Q: What surface of the target does the binder cover?

A: The target is a DUF2383 domain-containing protein, possibly just one domain of it. The binder, a nanobody, covers a mostly helical face where aromatic and aliphatic side chains lie among charged ones. Nothing here has been made or tested; all structures and binding effects are predictions.

Q: Here are the sequences, numbered sequentially along each chain rather than by an antibody scheme.

Target: MKYSEKISNRLNNLLTRTYDAEKGYKLAQDKVDNPTVKKFLADKVQQRYNFGHELKKEIQTFGELPEKGGSIKGDLHRTWMNFTTTFTSDDTERILEEVERGEKASLEEYNEIINDDDMALAPSTENMLKKHRNEIKEALNNAKTYEEAVS

Starting binder: QVQLVESGGGLVQAGGSLRLSCAASERTSSIAAMGWFRQAPGKEREFVAAIELRVGITDYADSVKGRFTISRDNNKNTISLQMNSLKPEDTAVYYCAAFDFLLFAIGEYAFKHWGQGTQVTVSS

Structure prediction before any mutation:
Amino acid sequence: MKYSEKISNRLNNLLTRTYDAEKGYKLAQDKVDNPTVKKFLADKVQQRYNFGHELKKEIQTFGELPEKGGSIKGDLHRTWMNFTTTFTSDDTERILEEVERGEKASLEEYNEIINDDDMALAPSTENMLKKHRNEIKEALNNAKTYEEAVS
Amino acid sequence: QVQLVESGGGLVQAGGSLRLSCAASERTSSIAAMGWFRQAPGKEREFVAAIELRVGITDYADSVKGRFTISRDNNKNTISLQMNSLKPEDTAVYYCAAFDFLLFAIGEYAFKHWGQGTQVTVSS
Repeated sequence: MKYSEKISNRLNNLLTRTYDAEKGYKLAQDKVDNPTVKKFLADKVQQRYNFGHELKKEIQTFGELPEKGGSIKGDLHRTWMNFTTTFTSDDTERILEEVERGEKASLEEYNEIINDDDMALAPSTENMLKKHRNEIKEALNNAKTYEEAVS
Repeated sequence: QVQLVESGGGLVQAGGSLRLSCAASERTSSIAAMGWFRQAPGKEREFVAAIELRVGITDYADSVKGRFTISRDNNKNTISLQMNSLKPEDTAVYYCAAFDFLLFAIGEYAFKHWGQGTQVTVSS
């Protein structure tokens, strides 16, 4: 497999997760009434939108096709939509706990690529991934702080 | 790490009933939902039923609706699947699964916790 295909496959996995996270932050934002937490969530919607654009551009520089959507398959879509109705405005702490778990998983996925000794990253790719990772770390720390404040 | 342990599988004649149980080894406060999937030999794993653990909203695959009932215990650490009017087509390994996320459901990460499976065989 060519290097361009190998790195683009990994970037497309991140892109798919980025689309999922953007949708998750949008749903979370809609469920939260606390204005400080709501603004934090809205900022993360924009952040994930921006990550998606940067990932798409990087994939395209390798001559590869970016993924167009997230990972939720149609047969489970109805189930997840029904289950999200269980969140109310009283669930801000529970929502922030989900954010923490999700951001931790994202961080691990980014680190798996960044720290892979068998993958020589071009400087542009490495810089983008490290920038995303640093912003994800900050989001995780902020989510922990807001969770403590509302608990 | 959450560990899931299924029980209750076995052999039953068509038209019979079985009740499957699945226990989570840890607090379910970090688990948003639990459910059942099944896989017959040579087929893809398919969704059967799921329950959201805080409120108890359920969903079912169309192929089992009206025949299967998913429920949770009061502690929300055990779910059950009552399977009535069983058909040979229900023969499969049944897996319990737990989902960490409702809002941030991210493909295969939503299904991080799987049991080892329990065989259900429905004879004609």

Trial 1 is A50->D/D59->G/I106->F. What does it do to binding?

A: In CDR2, A50 rests on target F83, while D59 forms a salt bridge with target R78 and a hydrogen bond with T79. In CDR3, I106 touches target D20. The mutations are predicted to impair binding severely, and no reliable pose emerges. A charge beside the F83 ring and the loss of D59's polar contacts are both plausible causes.

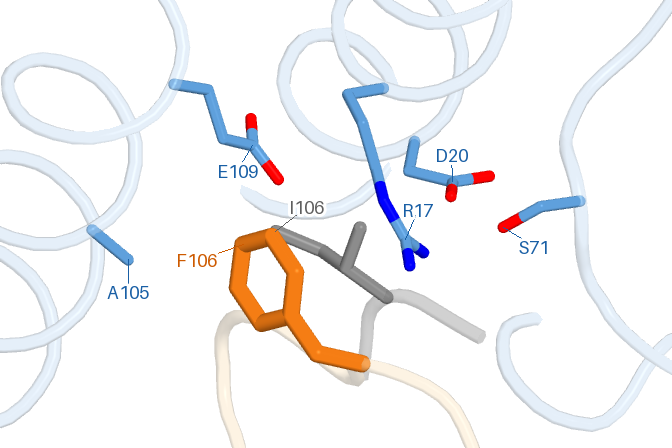
I106->F near target R17, D20 and S71, with the old side chain gray, the new one orange and target residues blue. The close-ups each come from a single predicted structure, whose polar contacts are dashed; the discussion ignores those that don't recur across predictions.

Q: Which way does D59->M/I106->V shift affinity?

A: These again replace the binder's partners for target R78, T79 and D20. Predicted affinity drops. M59 lies against target T79, N82 and F83, and V106 against D20, I72 and W80. The added packing may not repay the lost salt bridge and hydrogen bond.

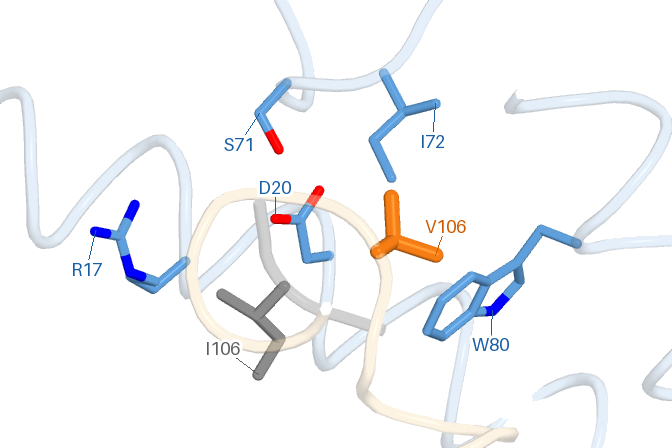
I106->V with target D20, I72 and W80.

Q: Would R54->G/L102->Y/Y109->N improve on the best design so far?

A: R54 pairs with target D91, hydrogen-bonds to the T86 backbone and lies against R94. L102 packs against target F83 and F87, its backbone bonding to E98, and Y109 touches target R17. The prediction is a major setback, with no trustworthy pose. Glycine gives up the arginine's contacts and tyrosine may fit poorly where leucine sat, but their effects cannot be separated.

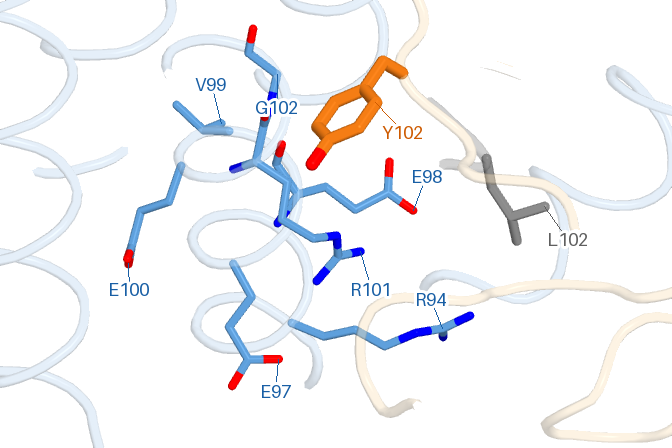
L102->Y laid onto the earlier design's pose, near target R94, E98 and R101.

Q: What does E52->I/L102->V do to binding?

A: E52 touches target F83 and T86 and forms a salt bridge with R94; L102 sits on the target's F83 and F87 rings. Modelled binding weakens. I52 keeps only F83, and V102 touches target E98 and R101 instead of the rings. Binder A33, A50 and I57 also lose F83, suggesting a looser hold on this aromatic patch.

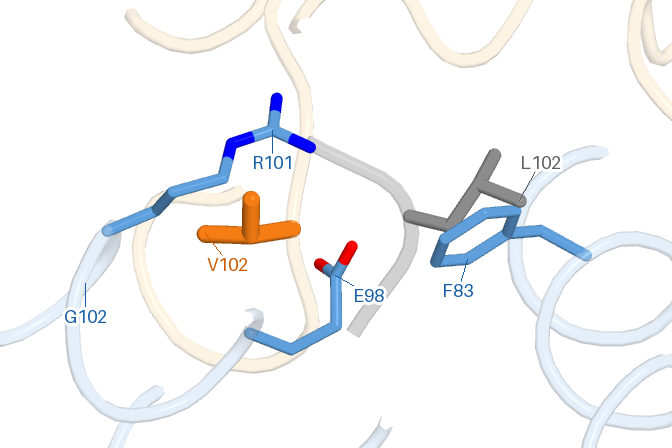
L102->V with target F83, E98 and R101, the old binder laid onto the new pose.

Q: Where does T58->N/L103->N/I106->V take affinity?

A: T58 only grazes target F83, and I106 touches target D20. L103 nestles among target A28, T84, F87 and I95, with a backbone bond to E98. Expected affinity falls steeply, and the binder finds no dependable placement. A polar amide in that largely hydrophobic pocket is a likely culprit, though it is not tried alone.

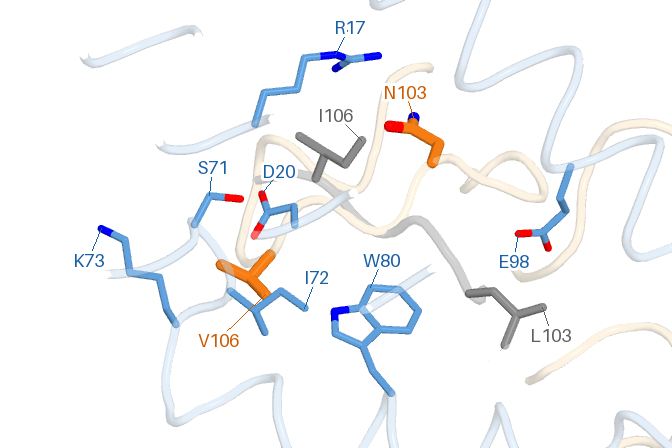
L103->N/I106->V laid onto the earlier design's pose, near target D20, I72, W80 and E98.

Q: Would D59->Y/L102->T be an upgrade?

A: D59 holds target R78 and T79, and L102 covers target F83 and F87. No, the model makes it much worse and leaves the pose uncertain. Tyrosine cannot supply the salt bridge, and the shorter, more polar threonine probably covers the rings poorly.

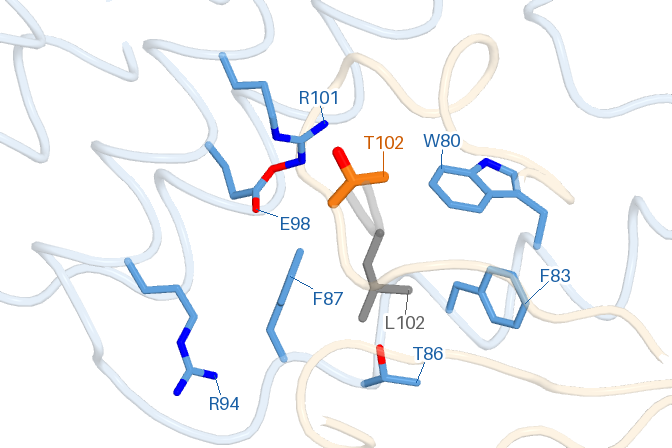
L102->T with target F83, F87 and E98.

Q: How does F99->L/A105->G/G107->P affect binding?

A: All are in CDR3. F99 has no lasting target contact, A105 brushes target W80, and the G107 backbone bonds to target S71. Binding is predicted to strengthen, so this becomes the best design so far. L99 still makes no stable contact, G105 skims target I72 and W80, and P107 packs against S71. Binder I106 moves from target D20 to T79 and F83. Glycine's freedom and proline's rigidity may reshape the loop, giving I106 more suitable neighbors.

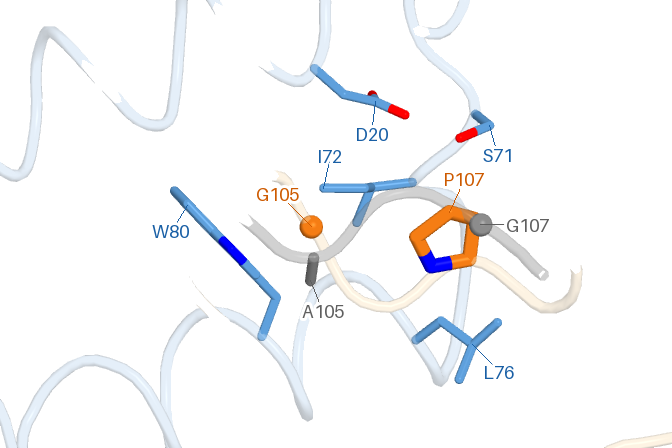
G107->P/A105->G with target S71, I72 and W80.

Q: From that design, which way does F101->H/Y109->N move affinity?

A: Binder F101 lies on target R101, G102 and A105. Y109 touches target R17 and S71 and hydrogen-bonds to D20. Computed affinity rises, and both mutations are carried forward. H101 keeps target R101 and G102, N109 bonds to target N13, and P107 gains target R17. Smaller polar residues may suit these charged surroundings. Y109->N also appears in trial 3, so that loss may owe more to its companions.

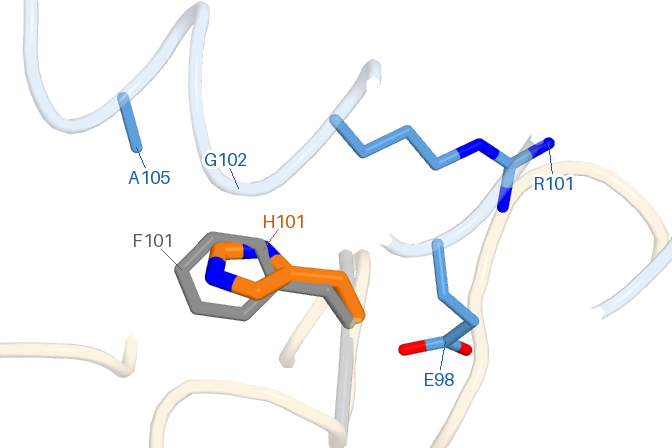
Binder F101->H with target R101, G102 and A105.

Q: Would D59->P/I106->K make a better binder?

A: D59 pairs with target R78 and bonds to both the side chain and backbone of T79. I106 now rests on target T79 and W80. No, a large setback is predicted. P59 packs against target T79, N82 and F83 without those polar bonds, and neighboring Y60 loses its backbone bond to R78. K106 reaches target D20 and I72 but comes near K23, which may repel it.

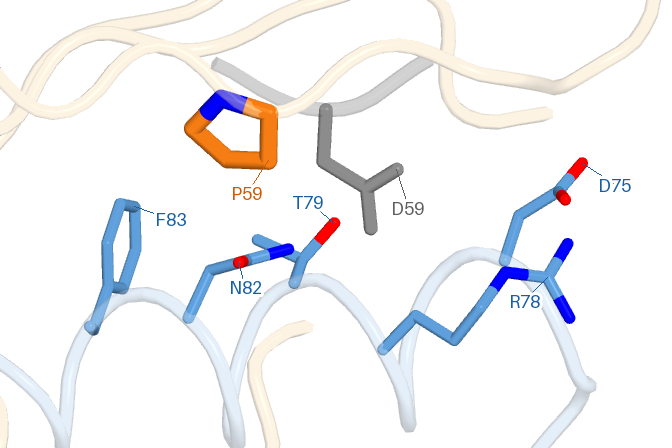
D59->P with target R78, T79, N82 and F83.

Q: What does L102->A/G105->L do to binding?

A: L102 packs against target F83 and F87, with backbone bonds to W80 and E98. G105 just skims target I72 and W80. Predicted binding suffers badly. The pose shifts, A102 retains only the E98 bond, and L105 presses against target D20 and K23. Alanine seems too short to reach the rings, while leucine at 105 may displace the loop.

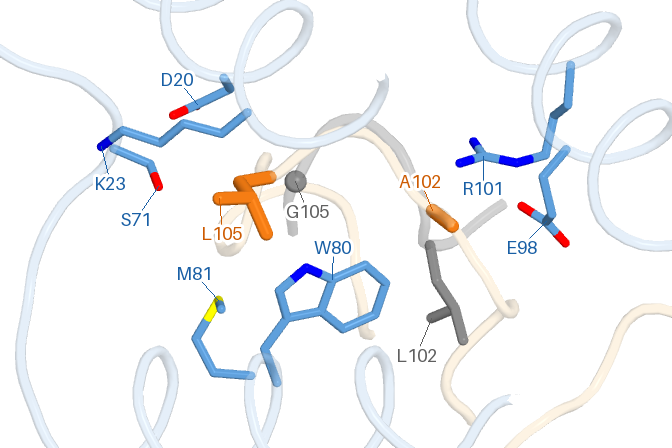
G105->L/L102->A with target D20, K23, W80 and E98.

Q: In which direction does I51->L/T58->Y/G105->P send affinity?

A: I51 and T58 graze target F83, and G105 has only its light contacts with target I72 and W80. Modelled affinity goes sharply down. L51 and Y58 remain marginal, while P105 meets target D20, K23 and W80. Binder L102 loses target F87, and L103 loses its bond to target E98. Proline here may distort the neighboring stretch of CDR3.

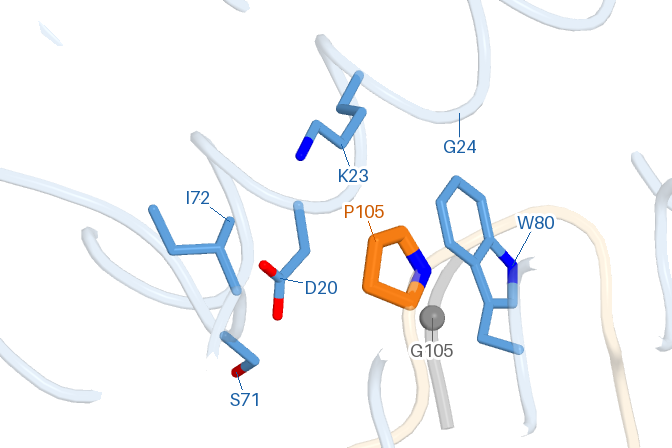
G105->P with target D20, K23 and W80.

Q: Would swapping in R54->V/I106->V help?

A: In the best design so far, R54 lies against target R94 despite their like charges, and I106 touches target T79 and W80. No, it is expected to be a step back. Both valines keep the same partners, and the like-charge pairing disappears, so the contacts do not explain the loss.

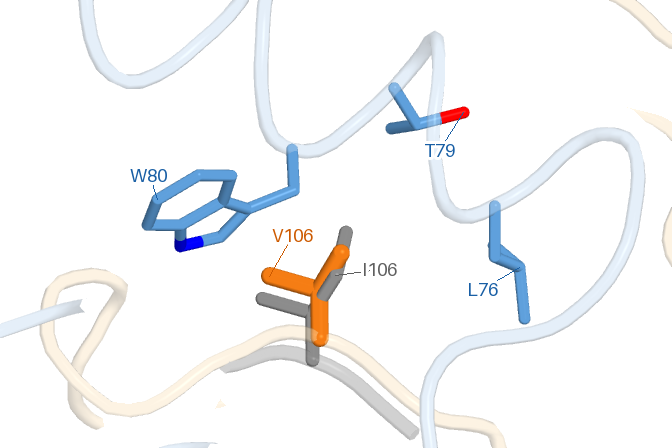
I106->V with target L76, T79 and W80.

Q: What is the effect of D100->E/H101->L/P107->G on binding?

A: The D100 backbone bonds to target R101, binder H101 rests on target R101 and G102, and P107 touches target R17 and S71. Computed binding is much weaker. E100 loses the bond, L101 touches target E98 and R101, and G107 makes only faint contacts. Binder E52 also loses its salt bridge to target R94. Removing the proline may loosen the loop, though any of these mutations could contribute.

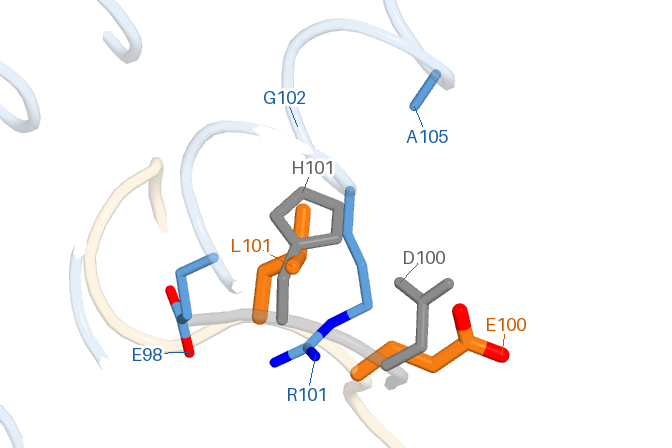
Binder H101->L/D100->E with target E98, R101 and G102.

Q: Which way does A32->R/I57->Y/F104->H shift affinity?

A: A32, in CDR1, brushes target E98. I57 packs against target F83 and T86, and F104 sits among target A21, Y25, G102 and E103. Predicted affinity drops steeply. Yet R32 gains a salt bridge to E98, Y57 keeps its partners, and H104 adds hydrogen bonds to target R17, Y25, G102 and S106. Meanwhile binder A33 loses target F83, E52 its bridge to R94, and L103 its bond to E98. The new polar contacts apparently cannot offset those losses and the cost of drawing polar groups out of water.

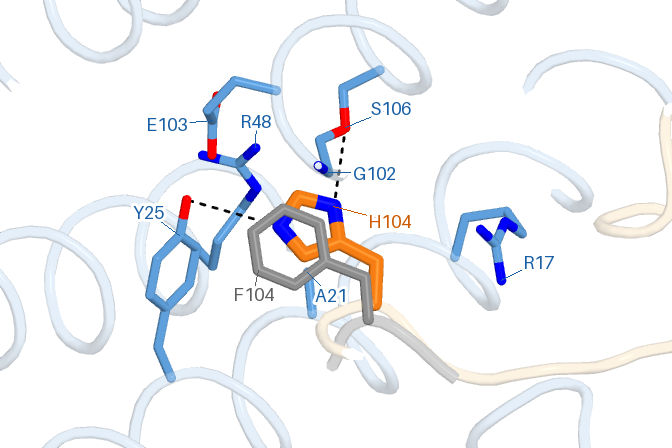
F104->H with target A21, Y25, G102 and S106.

Q: Would A33->I/R54->H improve on the best design so far?

A: A33, in CDR1, touches target F83, and R54 lies against the similarly charged target R94. Yes, an improvement is predicted, and both mutations stay. I33 packs against F83, while H54 keeps R94 and hydrogen-bonds to target D91. Binder D59 gains target N82 and F83, and the S29 backbone bonds to target R101. Isoleucine may fill space beside the ring, and histidine may ease repulsion while offering a polar contact that valine could not.

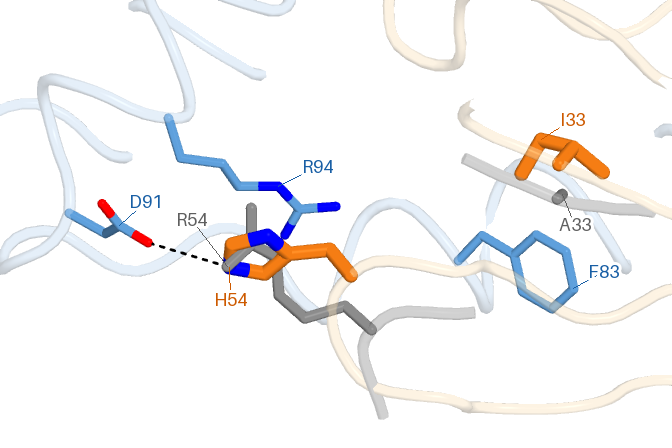
R54->H/A33->I with target F83, D91 and R94.

Q: Which design is best overall?

A: The one from trial 15, carrying A33->I/R54->H/F99->L/F101->H/A105->G/G107->P/Y109->N. It is predicted to bind far better than the starting design, with a confidently modelled interface.

Final binder: QVQLVESGGGLVQAGGSLRLSCAASERTSSIAIMGWFRQAPGKEREFVAAIELHVGITDYADSVKGRFTISRDNNKNTISLQMNSLKPEDTAVYYCAALDHLLFGIPENAFKHWGQGTQVTVSS

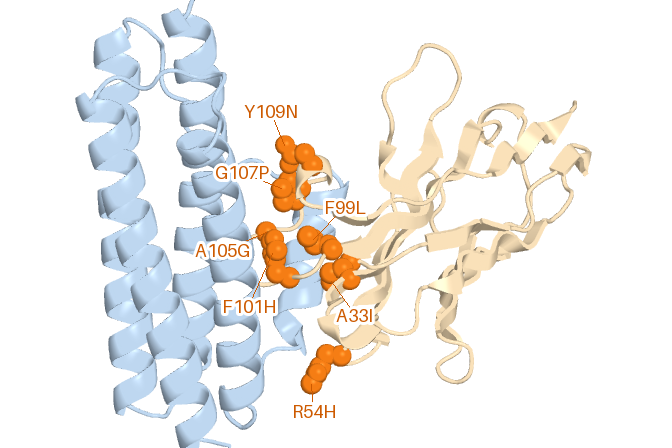
The final complex, with the target pale blue, the binder pale orange and side chains that differ from the start as orange spheres.

Q: What does this target want from a binder?

A: The predictions favor a hydrophobic center with well-placed polar contacts around it. Binder I33, A50, I57 and L102 gather around target F83, L102 and L103 cover target F87, and F104 lies against target A21 and Y25. I106 and the framework's F37 and F47 cover target L76.

Around that center, the favored designs keep E52 paired with target R94, D59 bonded to T79, D62 paired with R78, and CDR3 backbone bonds to E98 and R101. They also favor histidine at binder 54 and 101, a small polar residue at 109, and glycine at 105 with proline at 107.

The changes to avoid are replacing D59 or L102, putting polar residues at 50, 103 or 104, placing leucine or proline at 105, and trading away I106. Every trial changes several residues together, so these preferences are inferences from combinations.